# What makes a nanobody suit the PrcB C-terminal domain

The target is a PrcB C-terminal domain-containing protein from Marinobacter; the sequence shown may be one domain of it. The binder is a nanobody, a single antibody domain that reaches its target mainly through three loops, CDR1 to CDR3. Both chains are numbered sequentially from their first residue.

Target: MARQIAQSGHCGLVAPGHIHLASADDVDRLEALPGRMLPLASLRSVQFGSEHVVLAALGQKPTGGFSITLAGAEIVDDELVLAVDIQEPAPGMTVSQALTTPCAAIAVTASGWDDIRIAPVENNR
Starting nanobody: QVQLQESGGGLVQPGGSLRLSCAASGTSWDQNMRGWYRQAPGKERELVASIGENFKMNYAESVEGRFTISRDNVKNTLYLQMNSLKPEDTAMYYCRDKGMHSWGQGTQVTVSS

In silico complex, binder last:
């Protein structure tokens, strides 16, 4: 139903949220994003007749040490819910002091849903 | 600080066409523009058309077959193509994105006979 196909700390996506890419043309439009280091080859390899791509982004972060990864997926009431694990720097951890734009690229089934929701897994830290 | 900006309204004769646009100000990849609403003087705001993230479209019965909603996911821009306009389509038109409760200023559509 869903699988992570790429991840980067520098996706060039400064706002948090997600982007639905329904075609190879949509992937090609990412080439112009300033500061993008997310490799697009695995996104271009997706068979867009049967799968689409979702970029799940944390937005701009002040340091390294942030990441987002796919933890699960389910369809509930025609909504594709992508459960994500969000990592943050631990208190006292040494991290780079450079701006980052973390995201994950997720291949998802092309049908069976009308909308997408990104849901952080609950963590009582 | 995200503001929605509607445009493309105007004065047209019955049977005419207009194309409305809605864009969020600034760069935003997380806004999912969802629908167009309209409000005529003295009436409640009503849903005209909506489009889901996987492009499922819904229309008010009064506009079905005449209006077409579309969305550019990469630009996060919502469109409403209005054909065969009628005087009853006269209203202020607003766009709304998923999860937001704010309204823009709207764009006036006036169809005069």
């Amino acid at each position: 139903m869903a699988r992570q196909i790429a991840q980067s700390g520098h996706c060039g996506l400064v706002a948090p949220g997600h982007i639905h890419l329904a075609s190879a043309d949509d992937v090609d439009r990412l080439e112009a994003l300033p500061g993008r280091m997310l490799p697009l080859a695995s996104l271009r390899s997706v068979q867009f007749g049967s799968e689409h791509v979702v970029l799940a982004a944390l937005g701009q972060k002040p340091t390294g040490g942030f990441s987002i990864t796919l933890a699960g997926a389910e369809i509930v009431d025609d909504e594709l819910v992508l459960a994500v694990d969000i990592q943050e720097p631990a208190p006292g951890m040494t991290v780079s002091q450079a701006l980052t734009t973390p995201c994950a690229a997720i291949a998802v089934t092309a049908s069976g849903w009308d909308d997408i929701r990104i849901a952080p897994v609950e963590n009582n830290r | 600080q995200v503001q929605l900006q509607e445009s493309g309204g105007g004065l047209v004769q019955p049977g005419g066409s207009l194309r409305l646009s809605c864009a969020a100000s600034g760069t935003s990849w997380d806004q999912n523009m969802r629908g167009w609403y309209r409000q005529a003087p003295g009436k409640e705001r009503e849903l005209v058309a909506s489009i889901g993230e996987n492009f499922k479209m819904n229309y008010a019965e009064s506009v079905e077959g005449r209006f077409t909603i579309s969305r550019d996911n990469v630009k996060n821009t919502l469109y409403l193509q209005m054909n065969s306009l009628k005087p009853e389509d006269t209203a202020m038109y607003y766009c709304r994105d998923k999860g937001m409760h704010s309204w823009g200023q709207g764009t006036q559509v006036t169809v005069s006979s």

Structures and outcomes alike are computed: each result is a predicted change in binding, and nothing here was measured.

## The site and the starting design

The site combines a strand (H18 to L21), a neighboring stretch (A110 to I116) that includes the acidic pair D114 and D115, a loop from L13 to G17, and a helix carrying D26 and R29.

In the starting model, the binder's CDR2 does much of the work. E53 hydrogen-bonds with H18 and the 114 to 116 stretch, N54 sits against W113 and D114, F55 covers A22, and K56 forms a salt bridge with D114. In CDR1, R34 pairs with D115. From the framework, D72 pairs with R29.

Each round below changes the running best, the best design so far.

## Round 1: G to S at position 52, N to R at position 54

This pair of CDR2 replacements is computed to be unfavorable, by a plain margin, so the starting design stayed the running best. G52 had only grazed D114 and D115. N54 did more: its side chain hydrogen-bonded to the backbone of A110 and W113. The variant gave no pose reliable enough to show new contacts. Arginine's much greater bulk at 54 may be part of the problem, but the pair cannot say which change mattered.

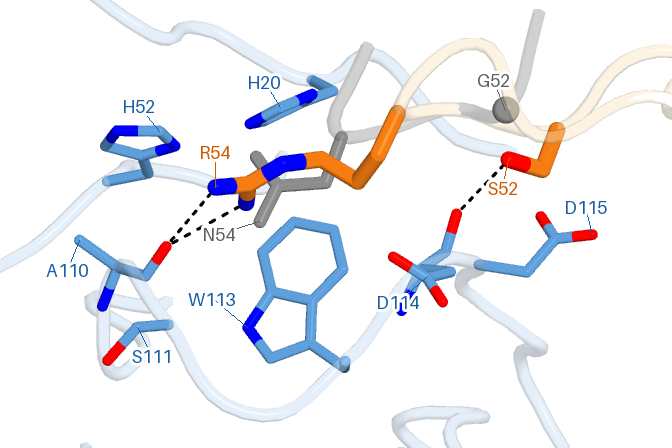
G52S and N54R beside target residues A110, W113, D114 and D115, with the old side chains gray, the new ones orange and the target's residues blue. The close-ups each come from a single predicted structure, whose polar contacts are dashed; the description keeps to bonds found in a majority of the models.

## Round 2: D to T at position 30, K to N at position 56

Here the modelled interaction gets much weaker, and the running best did not change. D30, in CDR1, had little more than a glancing contact with G17, whereas K56 paired its positive charge with the target's D114. Asparagine is neutral and cannot form that salt bridge, a likely cost, though the two replacements were not separated and the new pose was too uncertain to read.

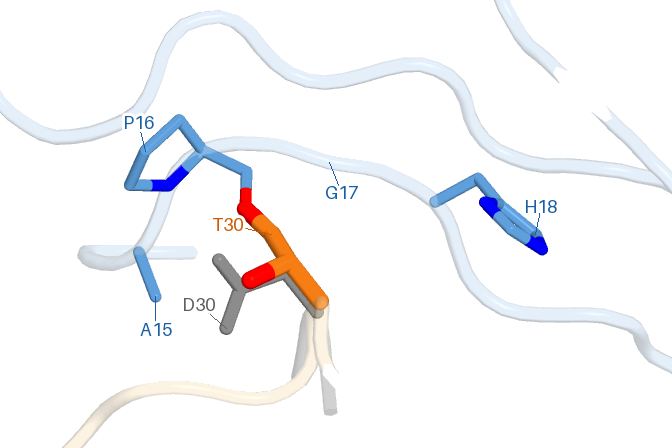
D30T beside target residues A15, P16, G17 and H18.

## Round 3: N to R at position 54

Alone, this replacement is expected to reduce affinity by a large margin, and it was not kept. N54 had packed on W113 and D114 while its side chain bonded to the backbone of A110 and W113. No trustworthy pose came back for R54. One inference is that this spot suits a short amide better than a long arginine, even with the acidic D114 close by.

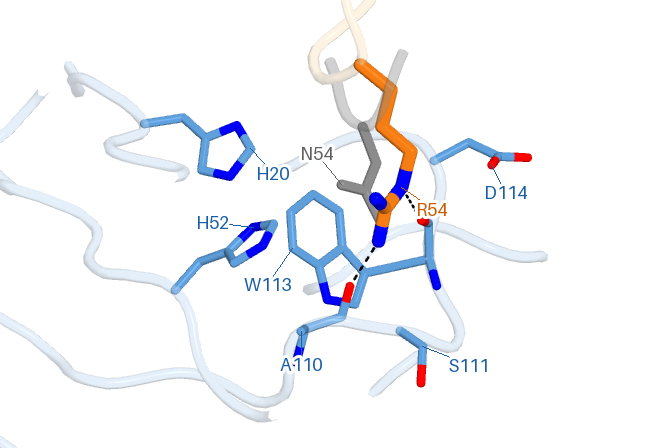
N54R beside target residues A110, S111, W113 and D114.

## Round 4: S to I at position 28

For this CDR1 replacement, the predicted affinity is about level with the running best, which stayed in place. S28 had lightly touched A15; in a shifted pose, I28 packed on R29 instead. The backbone of N73 gained a hydrogen bond to R29, but D72 lost its salt bridge with that same residue, and V74 lost its packing on D26. Gains and losses around the helix may roughly cancel.

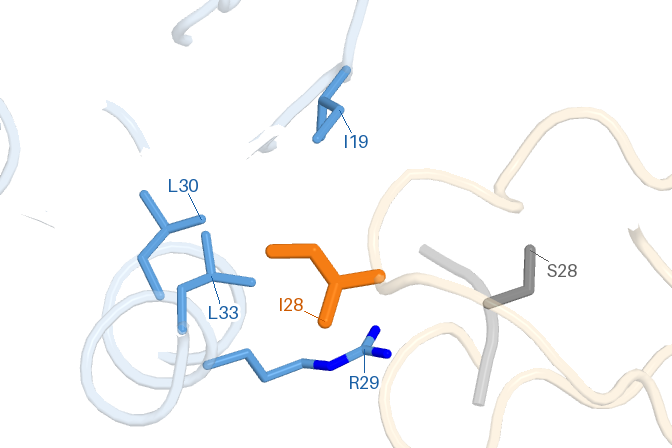
S28I beside target residues I19, R29, L30 and L33, with the old binder laid onto the new pose.

## Round 5: F to L at position 55, K to Y at position 56

Together these CDR2 replacements are computed to be strongly unfavorable, and neither was carried forward. F55 had covered A22, and K56 had held its salt bridge with D114. Leucine keeps the first position greasy, but tyrosine gives up the positive charge at the second, which may have hurt. The model offered no dependable pose to test that, and the pair leaves the blame shared.

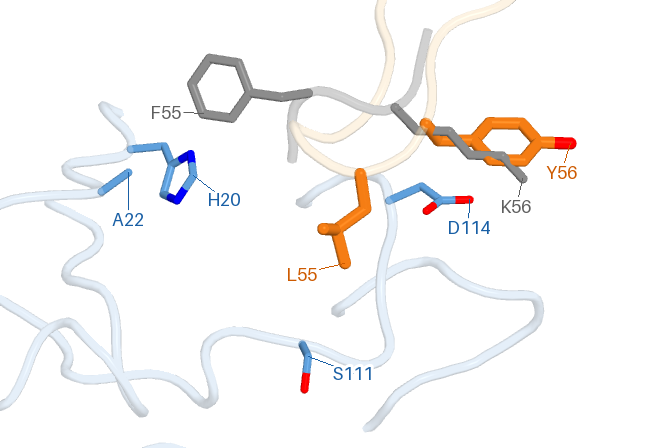
F55L and K56Y beside target residues H20, A22, S111 and D114, with the variant laid onto the earlier design's pose.

## Round 6: M to R at position 33

With this single CDR1 replacement, the modelled interaction gets much stronger, and R33 entered the running best. M33 had no steady contact with the target. R33 formed a hydrogen bond from its backbone to D115, while the neighboring R34 lost its salt bridge with that residue. A second positive charge near D114 and D115 probably helps, although the contacts show a trade rather than a simple gain.

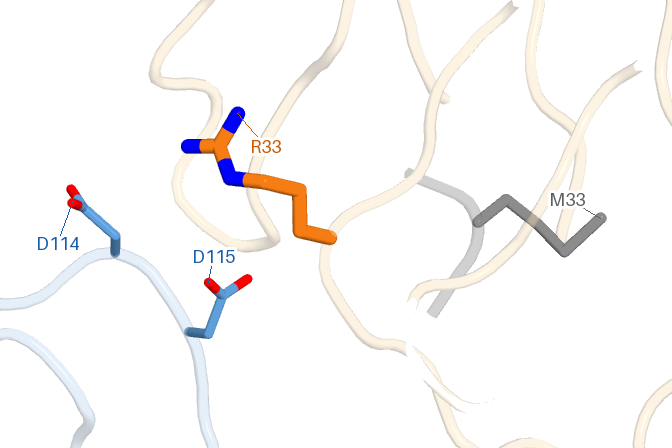
M33R beside target residues D114 and D115, with the old binder laid onto the new pose.

## Round 7: W to Y at position 29, D to S at position 30

This CDR1 pair is expected to reduce affinity, plainly though not drastically, so the running best kept W29 and D30. W29 had packed on L13, A15, G17 and I19, with a backbone-to-backbone hydrogen bond to P16. In the variant, Y29 only skimmed H18, and S30 made no steady contact. The loss of that broad packing fits the result, but which replacement caused it is unresolved.

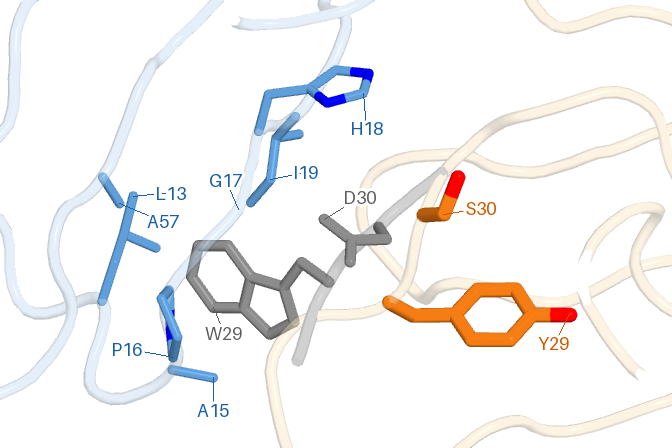
W29Y and D30S beside target residues L13, A15, P16, G17 and I19.

## Round 8: D to S at position 30, N to R at position 54

Made in the background that now carried R33, this pair is computed to be far less favorable, and the running best stood. D30 had touched G17 only lightly, while N54 had its bonds to A110 and W113 and its packing on D114. Neither new side chain could be placed with confidence. The size of arginine at 54 again offers a plausible reason, with any part played by S30 unknown.

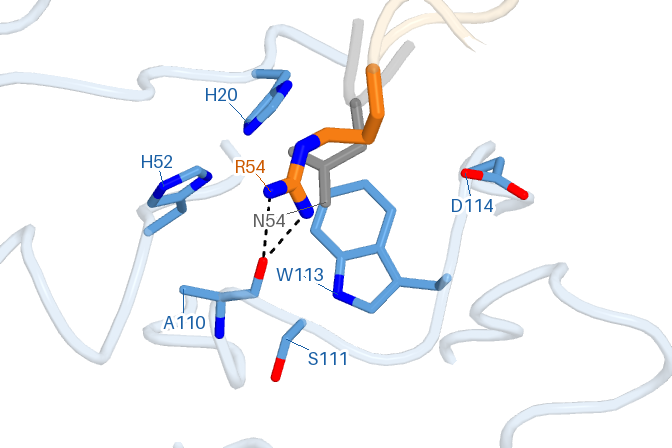
N54R beside target residues A110, S111, W113 and D114.

## Round 9: R to P at position 33, F to Y at position 55

The modelled interaction gets weaker with these two replacements, and both were dropped. R33 lost its backbone hydrogen bond to D115, leaving P33 with a slight contact to H18. F55 had packed on H20 and A22; Y55 had no steady contact. Proline also removes the positive charge facing the acidic pair, a probable cost, but the binder sat in a different pose and the effects cannot be separated.

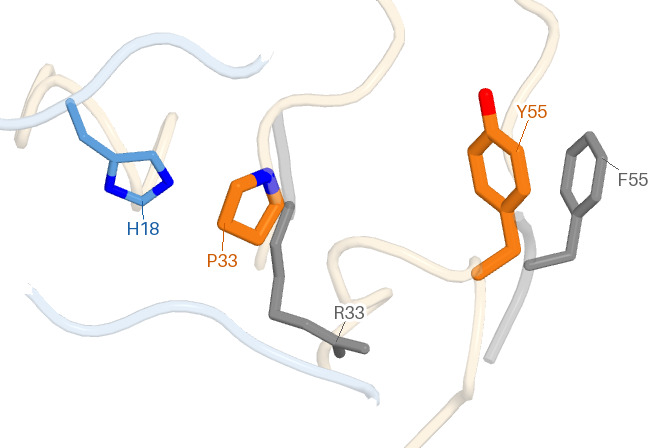
R33P and F55Y beside target residue H18, with the old binder laid onto the new pose.

## Round 10: W to Y at position 29, G to S at position 52

This pair is expected to enhance affinity by a clear margin, and both replacements joined R33 in the running best. Y29 kept all of the tryptophan's packing on L13, A15, G17 and I19, and its side chain added a hydrogen bond to the backbone of V14. S52 turned a faint contact into packing on D114 and a hydrogen bond to its backbone. Added polar contacts may explain the gain, though how much each replacement contributed is unknown.

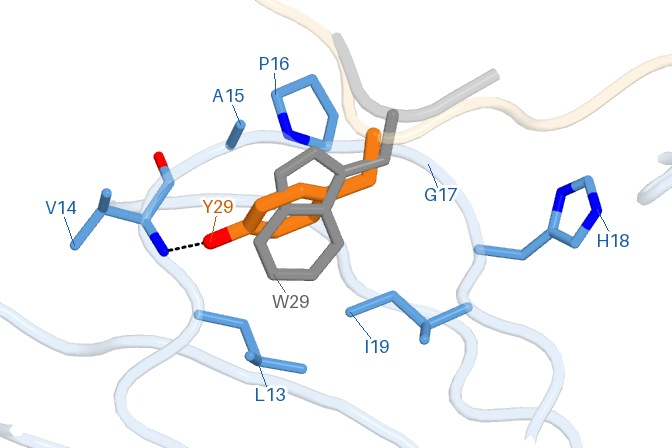
W29Y beside target residues L13, V14, A15, P16, G17 and I19.

## Round 11: N to R at position 54

In the improved background, this replacement is still predicted to cost a great deal of affinity, and N54 remained. This time the pose was readable. R54 kept its packing on W113 and D114 and most of its hydrogen bonds, but lost the one to A110. Elsewhere, Y29 lost its packing on G17, and Q31 lost its backbone hydrogen bond to H18. The larger side chain may disturb its surroundings; the modest contact losses do not fully account for so large a drop.

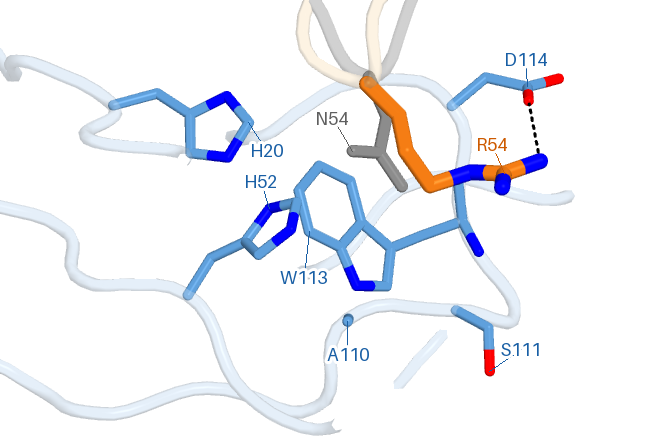
N54R beside target residues H20, A110, S111, W113 and D114.

## Round 12: E to R at position 53

Reversing the charge here is computed to be highly unfavorable, and E53 was retained. Its side chain had hydrogen-bonded to H18 and to the backbone of I116, while its own backbone bonded with H20, D114 and D115. Although E53 sits near the like-charged D115, swapping in a positive residue brought no predicted benefit. Arginine is longer and probably cannot reproduce the glutamate's bonds, but its pose was too unsure to confirm this.

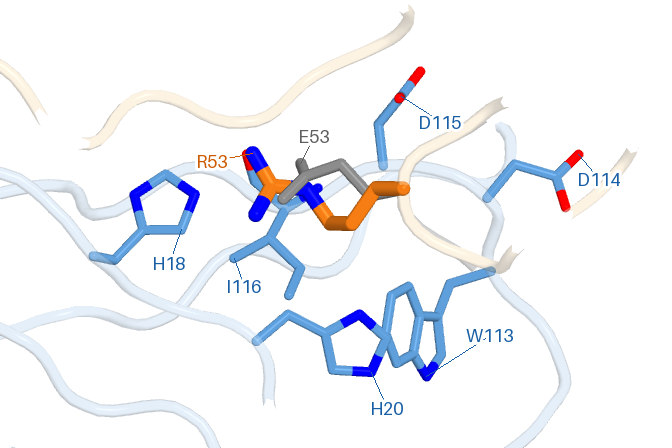
E53R beside target residues H18, H20, D114, D115 and I116.

## Round 13: N to R at position 54, M to S at position 100

The modelled interaction gets much weaker with this pair, and the running best was unchanged. M100, in CDR3, had no steady contact to lose, while N54 had its familiar bonds to A110 and W113. The prediction could not settle either new residue. Arginine's bulk at 54 is the likelier source of trouble, given its results alone, but S100 was never tested separately.

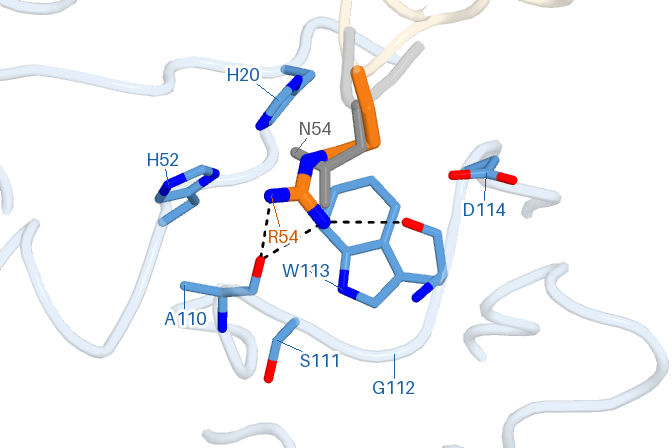
N54R beside target residues A110, S111, G112, W113 and D114.

## Round 14: Q to N at position 31, S to N at position 52

These replacements are expected to reduce affinity sharply, and Q31 and S52 stayed. N31 kept its side-chain bond to the backbone of H20 but lost the backbone bond to H18 and moved its packing from I19 to H18. N52 still packed on D114, now bonding to its side chain instead of its backbone. R33 lost its bond to D115, and K56 its salt bridge with D114. Small changes in side-chain size may have unsettled both loops, with the blame undivided.

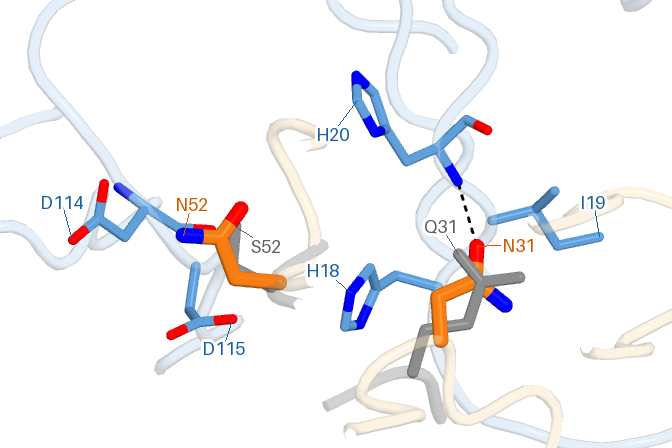
Q31N and S52N beside target residues H18, I19, H20, D114 and D115.

## Round 15: Q to M at position 31, N to I at position 54

A large loss of predicted affinity followed this pair, so neither was adopted. Q31 had bonded to H18 and H20, and N54 to A110, W113 and D114. Methionine and isoleucine are both greasy, and their side chains cannot replace the amides' hydrogen bonds. That probably matters, but the model gave no firm pose and no way to split the effect.

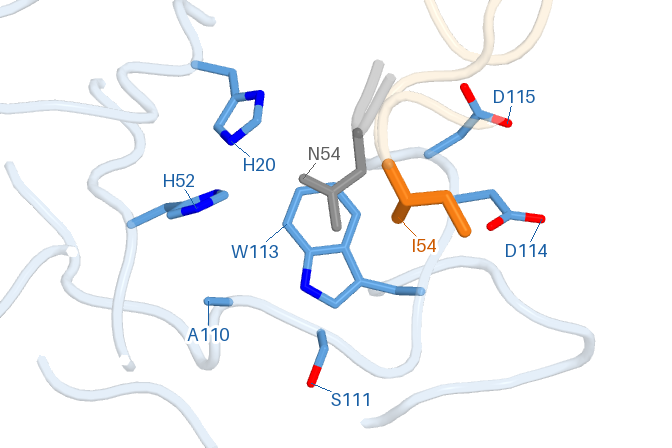
N54I beside target residues A110, S111, W113 and D114, with the variant laid onto the earlier design's pose.

## Round 16: Q to E at position 31, F to E at position 55

This pair is computed to be strongly unfavorable, and the running best held. E31 kept only faint contact with H18 and I19, losing the bonds to H18 and H20. E55 no longer covered A22. K56 also lost its salt bridge with D114, and N73 its bond to H20. A charged side chain is a poor stand-in for phenylalanine's greasy ring, a likely factor alongside whatever E31 contributed.

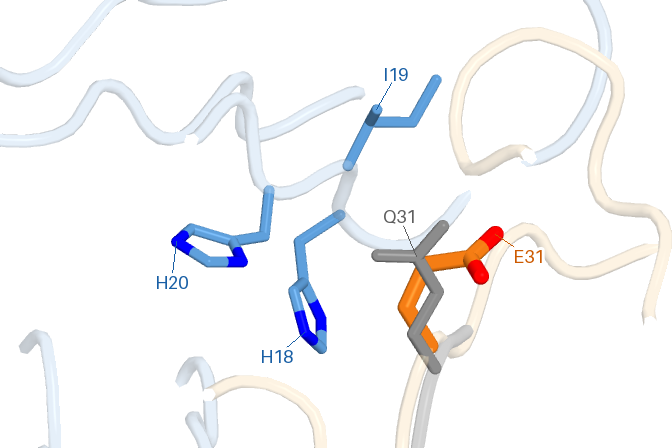
Q31E beside target residues H18, I19 and H20.

## The overall best

The best design carries three replacements: M to R at position 33, W to Y at position 29 and G to S at position 52. Its predicted affinity is far better than the starting design's, and its modelled interface is held with moderate confidence.

Final nanobody: QVQLQESGGGLVQPGGSLRLSCAASGTSYDQNRRGWYRQAPGKERELVASISENFKMNYAESVEGRFTISRDNVKNTLYLQMNSLKPEDTAMYYCRDKGMHSWGQGTQVTVSS

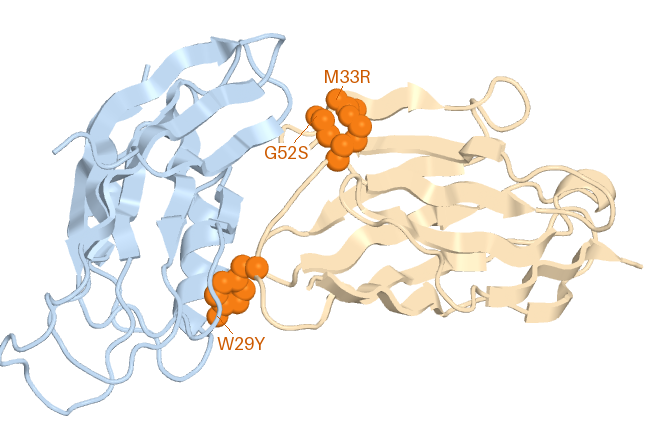
The whole final complex, with the target pale blue, the binder pale orange and the side chains that differ from the start shown as orange spheres.

## What this target wants from a binder

The predictions favor a positive charge at position 33, facing D114 and D115. Arginine there brought a large gain alone, and in the final model it forms salt bridges with both. K56 appears to serve D114 similarly; both neutral replacements did badly, though always with a partner change.

Position 54 favors a compact amide. Arginine was predicted to be worse every time, including twice alone, and isoleucine fared badly in a pair. Position 53 favors glutamate, whose hydrogen bonds seem worth more than relief from the nearby D115.

At position 29, an aromatic residue fits the L13 to G17 loop. Tyrosine did well alongside S52 but poorly alongside S30, so its neighbors matter. Serine at 52 looks suitable beside D114, with its own share of the gain unproven. Glutamine at 31 and phenylalanine at 55 are also the safer choices, on evidence that comes only from paired replacements.

What to avoid, then, is bulk at 54, a reversed charge at 53, and the loss of positive charge opposite the acidic pair.